# Nanobody mutants against a GRAM domain-containing protein

The target is a GRAM domain-containing protein from Actinomycetes.

Target sequence: MPHPHGATHTSAGNLVTDPASGLEKLLAYQPLQALTGLYGKISLGGHIHVTPNELAFIPHSLNATHTELHIPLDHITGLRPHRRLAAALLTVTTQTGHEFNLVSWKRQAIIDAVNQARSTPRS

Starting nanobody, numbered sequentially along the chain: QVQLQESGGGLVQAGGSLRLSCAASGTIFKIYSMGWYRQAPGKEREFVATIENSGTTNYADSVKGRFTISRDNAKNTVYLQMNSLKPEDTAVYYCAVPLIIRGKIRIGDLYWGQGTQVTVSS

A model of the two together, with the target as the first chain:
């Protein structure tokens, strides 16, 4: 298991996010997306990492339109597992009011890793 | 570069309404989430509402049911309809967007507008 940056959890997953490029917008607004409940969104494949300081999503693909997401643990206000159709979702809420939806088969492990990291007092 | 222009602030009586606007301009900015934040005198800046490009919204508990965020994607403009205003809503209201730096988004790193004053008298 790779832990180059002190990660305590690493697993494959997806980030359901807003499109950031013209291609992503084309994919997000295809009629089929309305049937899946994901209209207006993309599902970006990658890895979910938990470190002592953050929850991160690192996309599989390297290009200018795929963005790493880094959420400091002290900005997380909620971790809510739920389902949409067949997808197992983990909704991450943050102090800035942004919400992020991860698709993961390891939602409880992610929650446990975040909670374990946050058990250390922070300023 | 991105520029954010807030407007619609002013003085209003308690119980009244205001509608704020935030127009985003710029040629290369990817706008997929916009938010409103406020800072009352002597207090830290706090979250009010966000809206994603898809229309998904989120609100601070203190404004739920009274404020409504919306967007016009054709105009790159976000609105905040503020109803049932209270004196504690008095603040400078800022719109903001997430920064994307070297292909990374770090939550907490926002690009801010200049702000618009909202004053609610009792």

Every structure here is predicted, and every verdict on binding is computed from those structures rather than measured.

## How does the nanobody fare with isoleucine in place of Lys30 and threonine in place of Glu52?

Result: The mutant is less likely to bind, by the model, and the starting design remains the incumbent. Lys30 in CDR1 has no steady contact, while Glu52 in CDR2 forms a salt bridge with target Lys41, close to the like-charged target Asp18. Losing that bridge may outweigh easing the repulsion, but the mutant has no reliable pose to inspect.

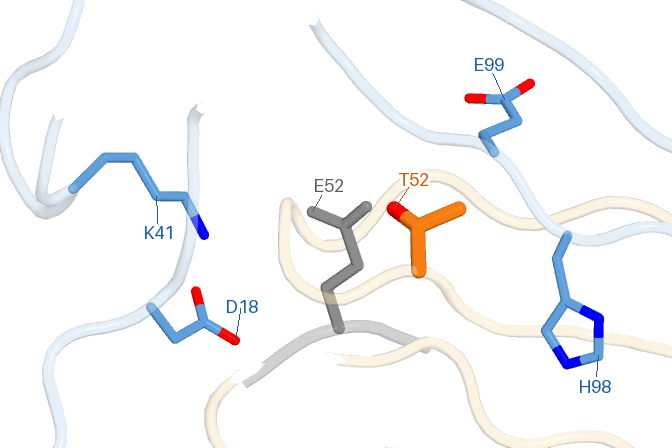
Threonine in place of Glu52 near target Asp18, Lys41, His98 and Glu99, with the old side chain gray, the new orange and target residues blue. Only one of the repeated predictions is pictured each time, with dashes for its possible hydrogen bonds; the text counts only contacts that most of the models share.

## What about glutamate in place of Ser33 and tryptophan in place of Ile105?

Result: These mutations are predicted to diminish binding. In the incumbent, Ser33 in CDR1 hydrogen-bonds to target His98. Ile105 in CDR3 rests against target Thr67 and pairs its backbone with target Glu68 and His70, as neighboring strands do. Either larger side chain could crowd its site, though the model cannot place the mutant with confidence.

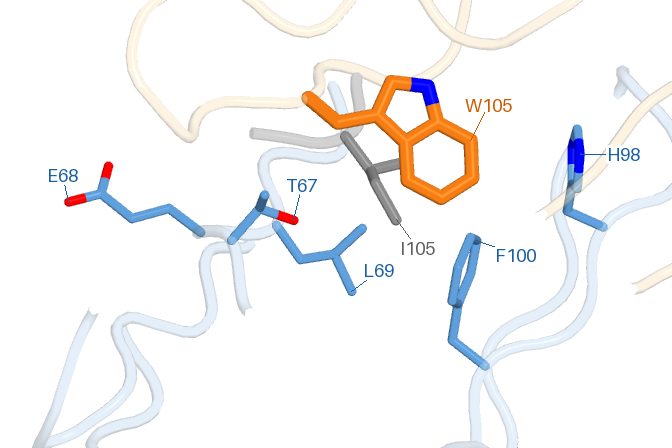
Tryptophan in place of Ile105, with target Thr67, Glu68 and Leu69.

## What follows from tyrosine in place of Asn58 and asparagine in place of Lys104?

Result: The pair is predicted to be very harmful, and no dependable pose emerges. Asn58 in CDR2 hydrogen-bonds to the backbone of target Gly97. Lys104 in CDR3 lies against target Glu68 and His70, forming a salt bridge with the glutamate. Short, neutral asparagine cannot supply that charge, which may contribute.

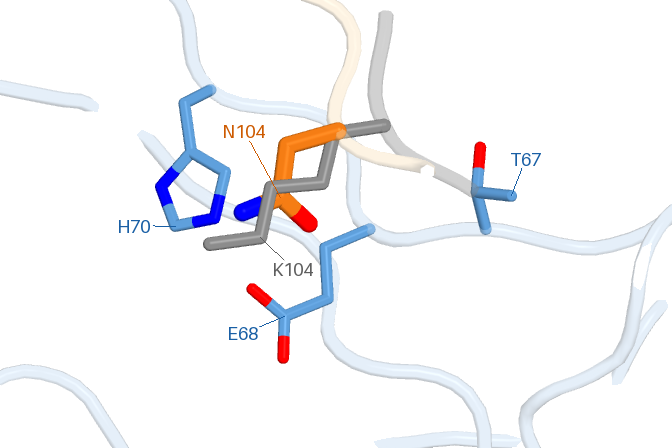
Asparagine in place of Lys104, with target Thr67, Glu68 and His70.

## How do tyrosine in place of Ser33 and histidine in place of Lys104 compare?

Result: By the model, this mutant is less likely to bind than the incumbent. Its pose is uncertain. Tyrosine is much bulkier than the serine that bonds to target His98, and histidine, usually neutral, is a poor substitute for lysine opposite target Glu68. Either could be responsible.

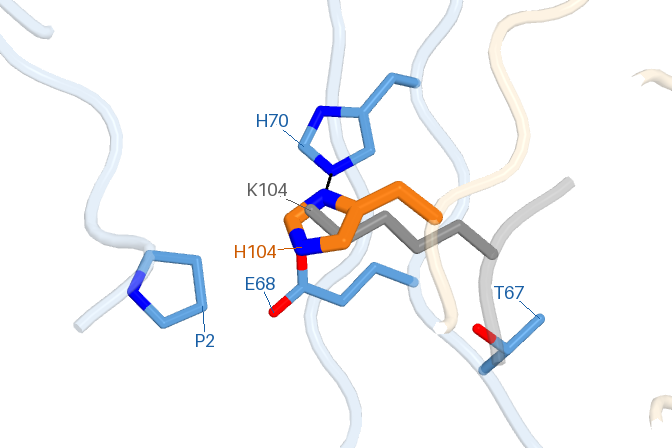
Histidine in place of Lys104, with target Thr67, Glu68 and His70.

## What happens with phenylalanine in place of Ser54 and asparagine in place of Gly103?

Result: The mutations are predicted to boost binding, and the mutant becomes the incumbent. Position 54 in CDR2 trades a hydrogen bond to target Lys41 for packing against target Val16, Leu38, Lys41, Arg84 and Asn101. Asn103 in CDR3 keeps the backbone bond to target Glu68 and adds contact with target Ala64.

The pose shifts: binder Lys30 gains a salt bridge to target Glu24, while binder Tyr37 and Phe47 stop packing against target Thr96. Burying an aromatic ring plausibly helps, but neither mutation is tested alone.

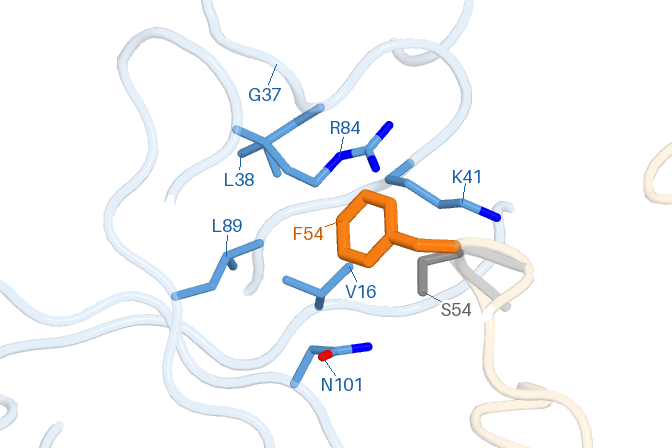
Phenylalanine in place of Ser54 among target Val16, Leu38, Lys41, Arg84 and Asn101, with the old binder laid onto the new pose.

## What is the effect of arginine in place of Gly35 and lysine in place of Gly108?

Result: Predicted binding diminishes sharply, with no trustworthy pose. Gly35 in CDR1 just grazes target His98, and Gly108 in CDR3 grazes target His75 and Thr96. Long, charged side chains may not fit where the incumbent has none.

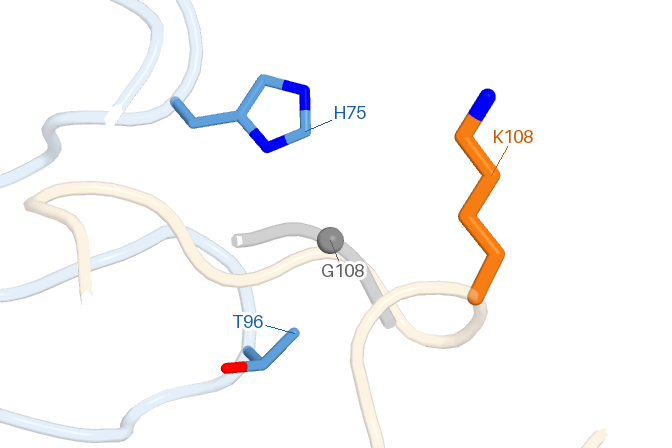
Lysine in place of Gly108 near target His75 and Thr96, with the mutant laid onto the earlier design's pose.

## What comes of leucine in place of Pro98 and lysine in place of Arg106?

Result: The model finds this mutant much more likely to bind, and it takes over as the incumbent. The two CDR3 sites do little to explain why. Pro98 packs against target His98 and Phe100, whereas leucine only brushes His98. Position 106 touches target His70 lightly before and after.

The pose moves again. Binder Tyr37 regains its packing on target Thr96, binder Phe54 meets target Asp18, and the new salt bridge from binder Lys30 disappears. Removing proline's backbone constraint may let the loop settle differently.

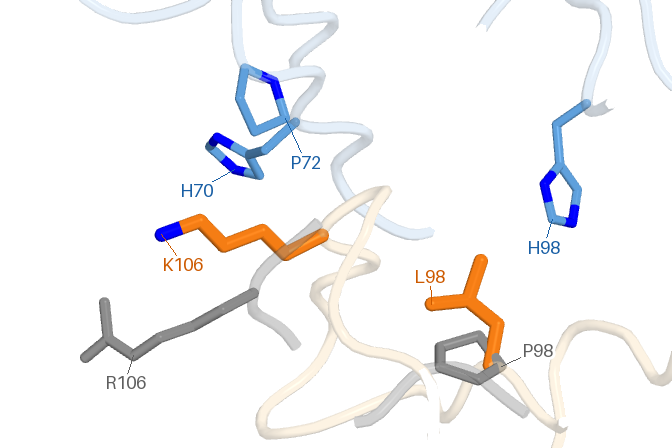
Leucine in place of Pro98 and lysine in place of Arg106 near target His70, Pro72 and His98, with the old binder laid onto the new pose.

## How does the design respond to phenylalanine in place of Leu98 and alanine in place of Ile100?

Result: The change is predicted to be harmful. In CDR3, Phe98 adds packing against target Thr96 and His98, but Ala100 hardly reaches target Thr67, which isoleucine packs against. Binder Ile107 and Leu110 also lose packing on target His98 and Thr96, respectively. The ring may displace its neighbors, or the isoleucine may be missed.

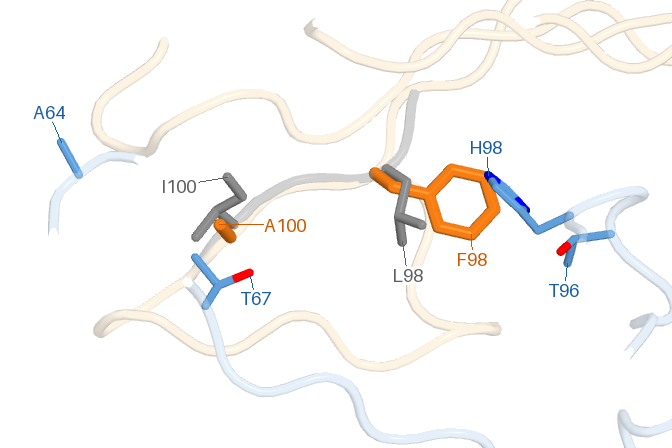
Phenylalanine in place of Leu98 and alanine in place of Ile100, with target Thr67, Thr96 and His98.

## What about tyrosine in place of Ser33 and histidine in place of Thr50?

Result: This mutant is far less likely to bind, by the model, which settles on no clear pose. Ser33 bonds to target His98, and Thr50 in CDR2 lightly touches target Thr96, Gly97 and His98. Two rings aimed at the same short stretch probably overfill it.

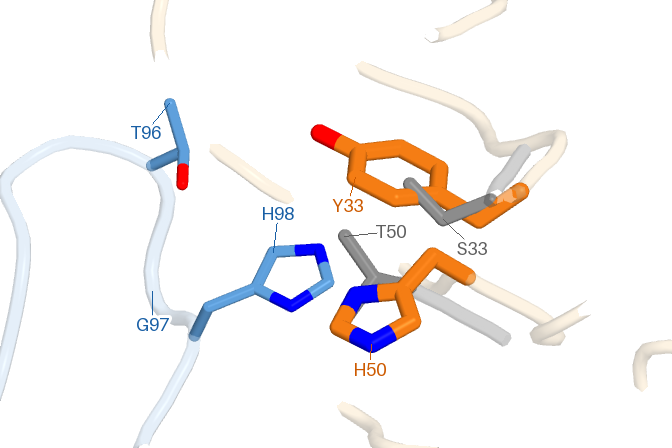
Tyrosine in place of Ser33 and histidine in place of Thr50, with target Thr96, Gly97 and His98.

## What do threonine in place of Ser33 and serine in place of Asn58 do?

Result: Together they are predicted to diminish binding. Thr33 keeps the hydrogen bond to target His98 and adds packing, while position 58 stays at the fringe of target Gly97. Elsewhere, binder Thr56 loses its hydrogen bond to target Asp18, a possible cost.

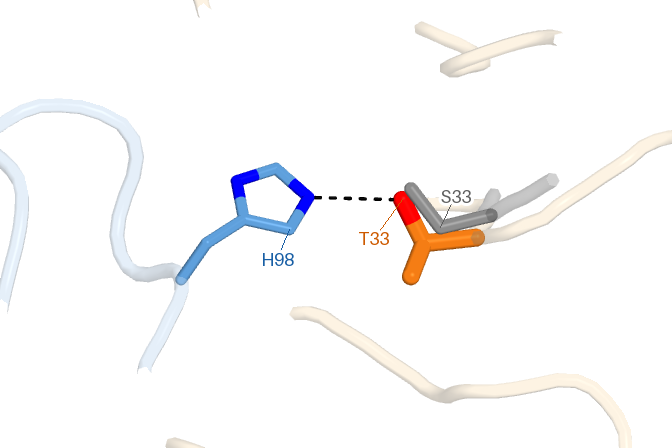
Threonine in place of Ser33 beside target His98.

## How does the nanobody fare with arginine in place of Lys30 and leucine in place of Gly108?

Result: A large drop in binding is predicted. Arg30 retains the hydrogen bond that lysine now makes to the backbone of target Ala64. Leu108 adds packing against target Pro72 and His75, but its neighbor Ile107 loses contact with target Leu69. As with lysine, a side chain at 108 may disturb how CDR3 sits.

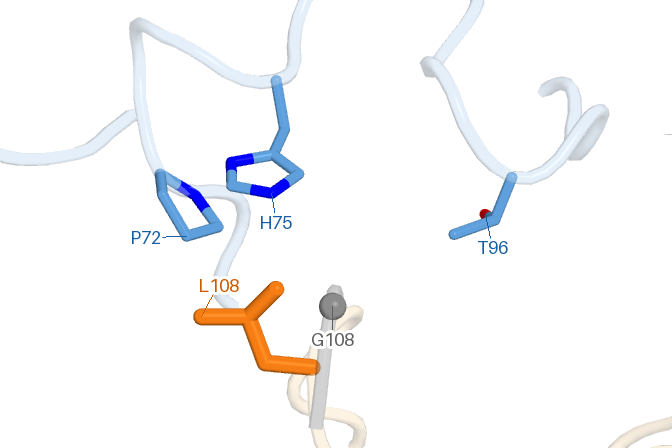
Leucine in place of Gly108, with target Pro72, His75 and Thr96.

## What follows from tryptophan in place of Tyr32 and asparagine in place of Ser33?

Result: These CDR1 mutations are predicted to be strongly harmful. Tyr32 packs against target Phe100, whereas tryptophan only skims it and target Thr17. Asn33 still bonds to target His98 and adds packing. Despite new contacts elsewhere, the larger ring may fit too poorly against Phe100.

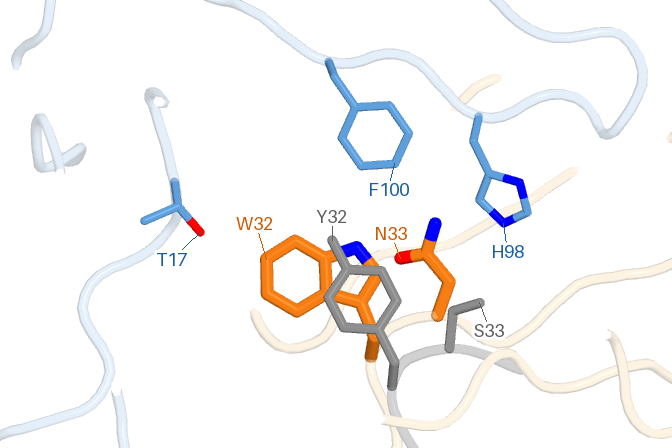
Tryptophan in place of Tyr32 and asparagine in place of Ser33, with target Thr17, His98 and Phe100.

## What happens with phenylalanine in place of Tyr32 and arginine in place of Lys106?

Result: The pair is predicted to be helpful, making this mutant the incumbent. Phe32 keeps the packing against target Phe100, and the restored Arg106 only brushes target Glu54 and His70. Binder Ser33 and Ile105 gain packing on target His98 and Leu69, respectively, though binder Ile107 loses it on His98. Dropping the hydroxyl may suit a nonpolar contact, but the credit cannot be divided.

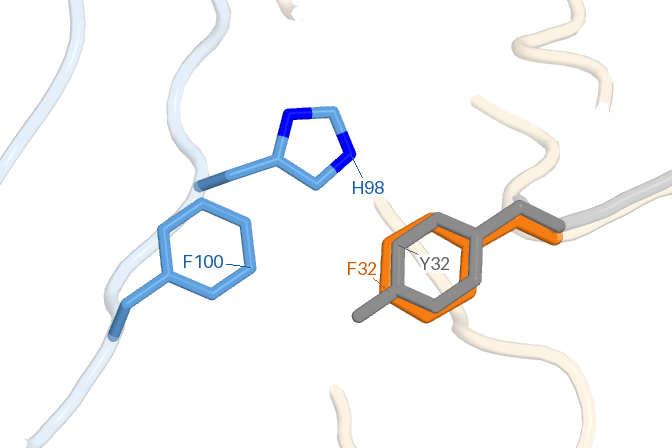
Phenylalanine in place of Tyr32, with target His98 and Phe100.

## What is the effect of lysine in place of Ser33 and tyrosine in place of Ile105?

Result: By the model, the mutant is much less likely to bind. No convincing pose forms. Ser33 fits against target His98, and Ile105 packs on target Thr67 and Leu69 while pairing with the target's strand. As with glutamate and tryptophan here, crowding is a reasonable guess.

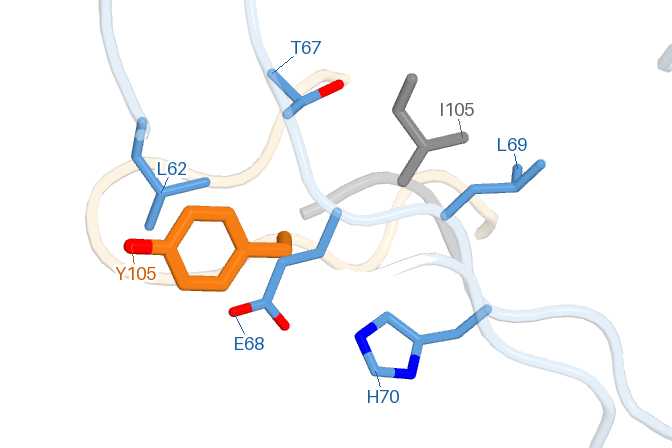
Tyrosine in place of Ile105 near target Thr67, Glu68, Leu69 and His70, with the mutant laid onto the earlier design's pose.

## What comes of tyrosine in place of Asn58 and leucine in place of Asn103?

Result: The mutations are predicted to be harmless but bring no gain, so the incumbent stays. Unlike the marginal asparagine, Tyr58 packs on target His98 and Glu99 and bonds to the latter's backbone. Leu103 keeps the backbone bond to target Glu68, while binder Ile105 loses packing on target Thr67. Tyr58's tolerance here hints that replacing Lys104 drove the earlier loss, although the surrounding design differs.

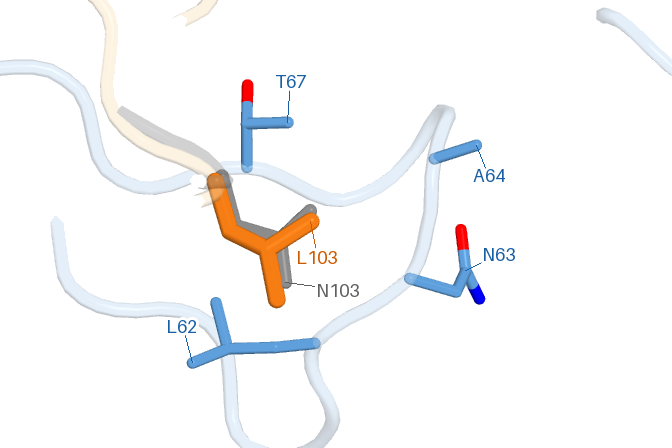
Leucine in place of Asn103, with target Leu62, Asn63, Ala64 and Thr67.

## Which design comes out on top?

The best design carries phenylalanine in place of Tyr32, phenylalanine in place of Ser54, leucine in place of Pro98 and asparagine in place of Gly103. The model is confident of its interface and finds it far more likely to bind than the start.

Final sequence: QVQLQESGGGLVQAGGSLRLSCAASGTIFKIFSMGWYRQAPGKEREFVATIENFGTTNYADSVKGRFTISRDNAKNTVYLQMNSLKPEDTAVYYCAVLLIIRNKIRIGDLYWGQGTQVTVSS

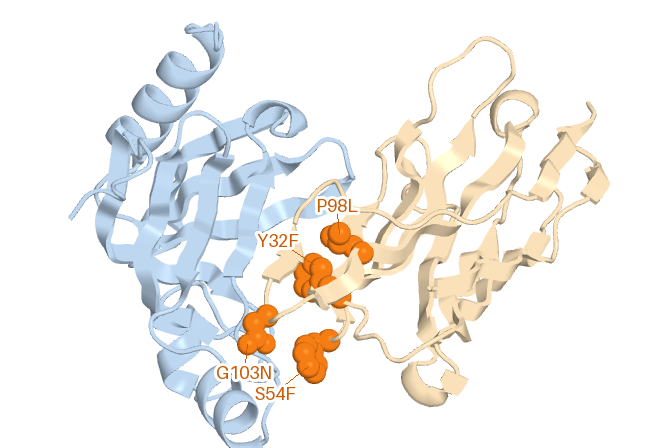
The final complex, with the target pale blue, the binder pale orange and side chains that differ from the start as orange spheres.

## What does this target want from a binder?

The predictions favor a CDR3 whose backbone pairs with target Glu68 and His70 through positions 103, 105 and 107. Position 103 accepts varied side chains, while Lys104 lies across those two target residues. Aliphatic side chains supply the packing: binder Ile100 on target Thr67, Ile105 on target Thr67 and Leu69, and Ile107 on target Leu69, Ile71, His75, Thr94 and Phe100.

Beyond CDR3, they favor phenylalanine at 32 against target Phe100, a small serine at 33 bonding to target His98, and phenylalanine at 54 against target Asp18 and Ala20. Binder Thr56 hydrogen-bonds to target Asp18 and Lys41, and the framework aromatics Tyr37 and Phe47 cover target Thr96.

They disfavor enlarging binder Ser33, replacing Lys104, putting aromatics at 105 and adding side chains at Gly108, though each warning rests on paired mutations. Extra contacts alone do not reliably improve predicted binding.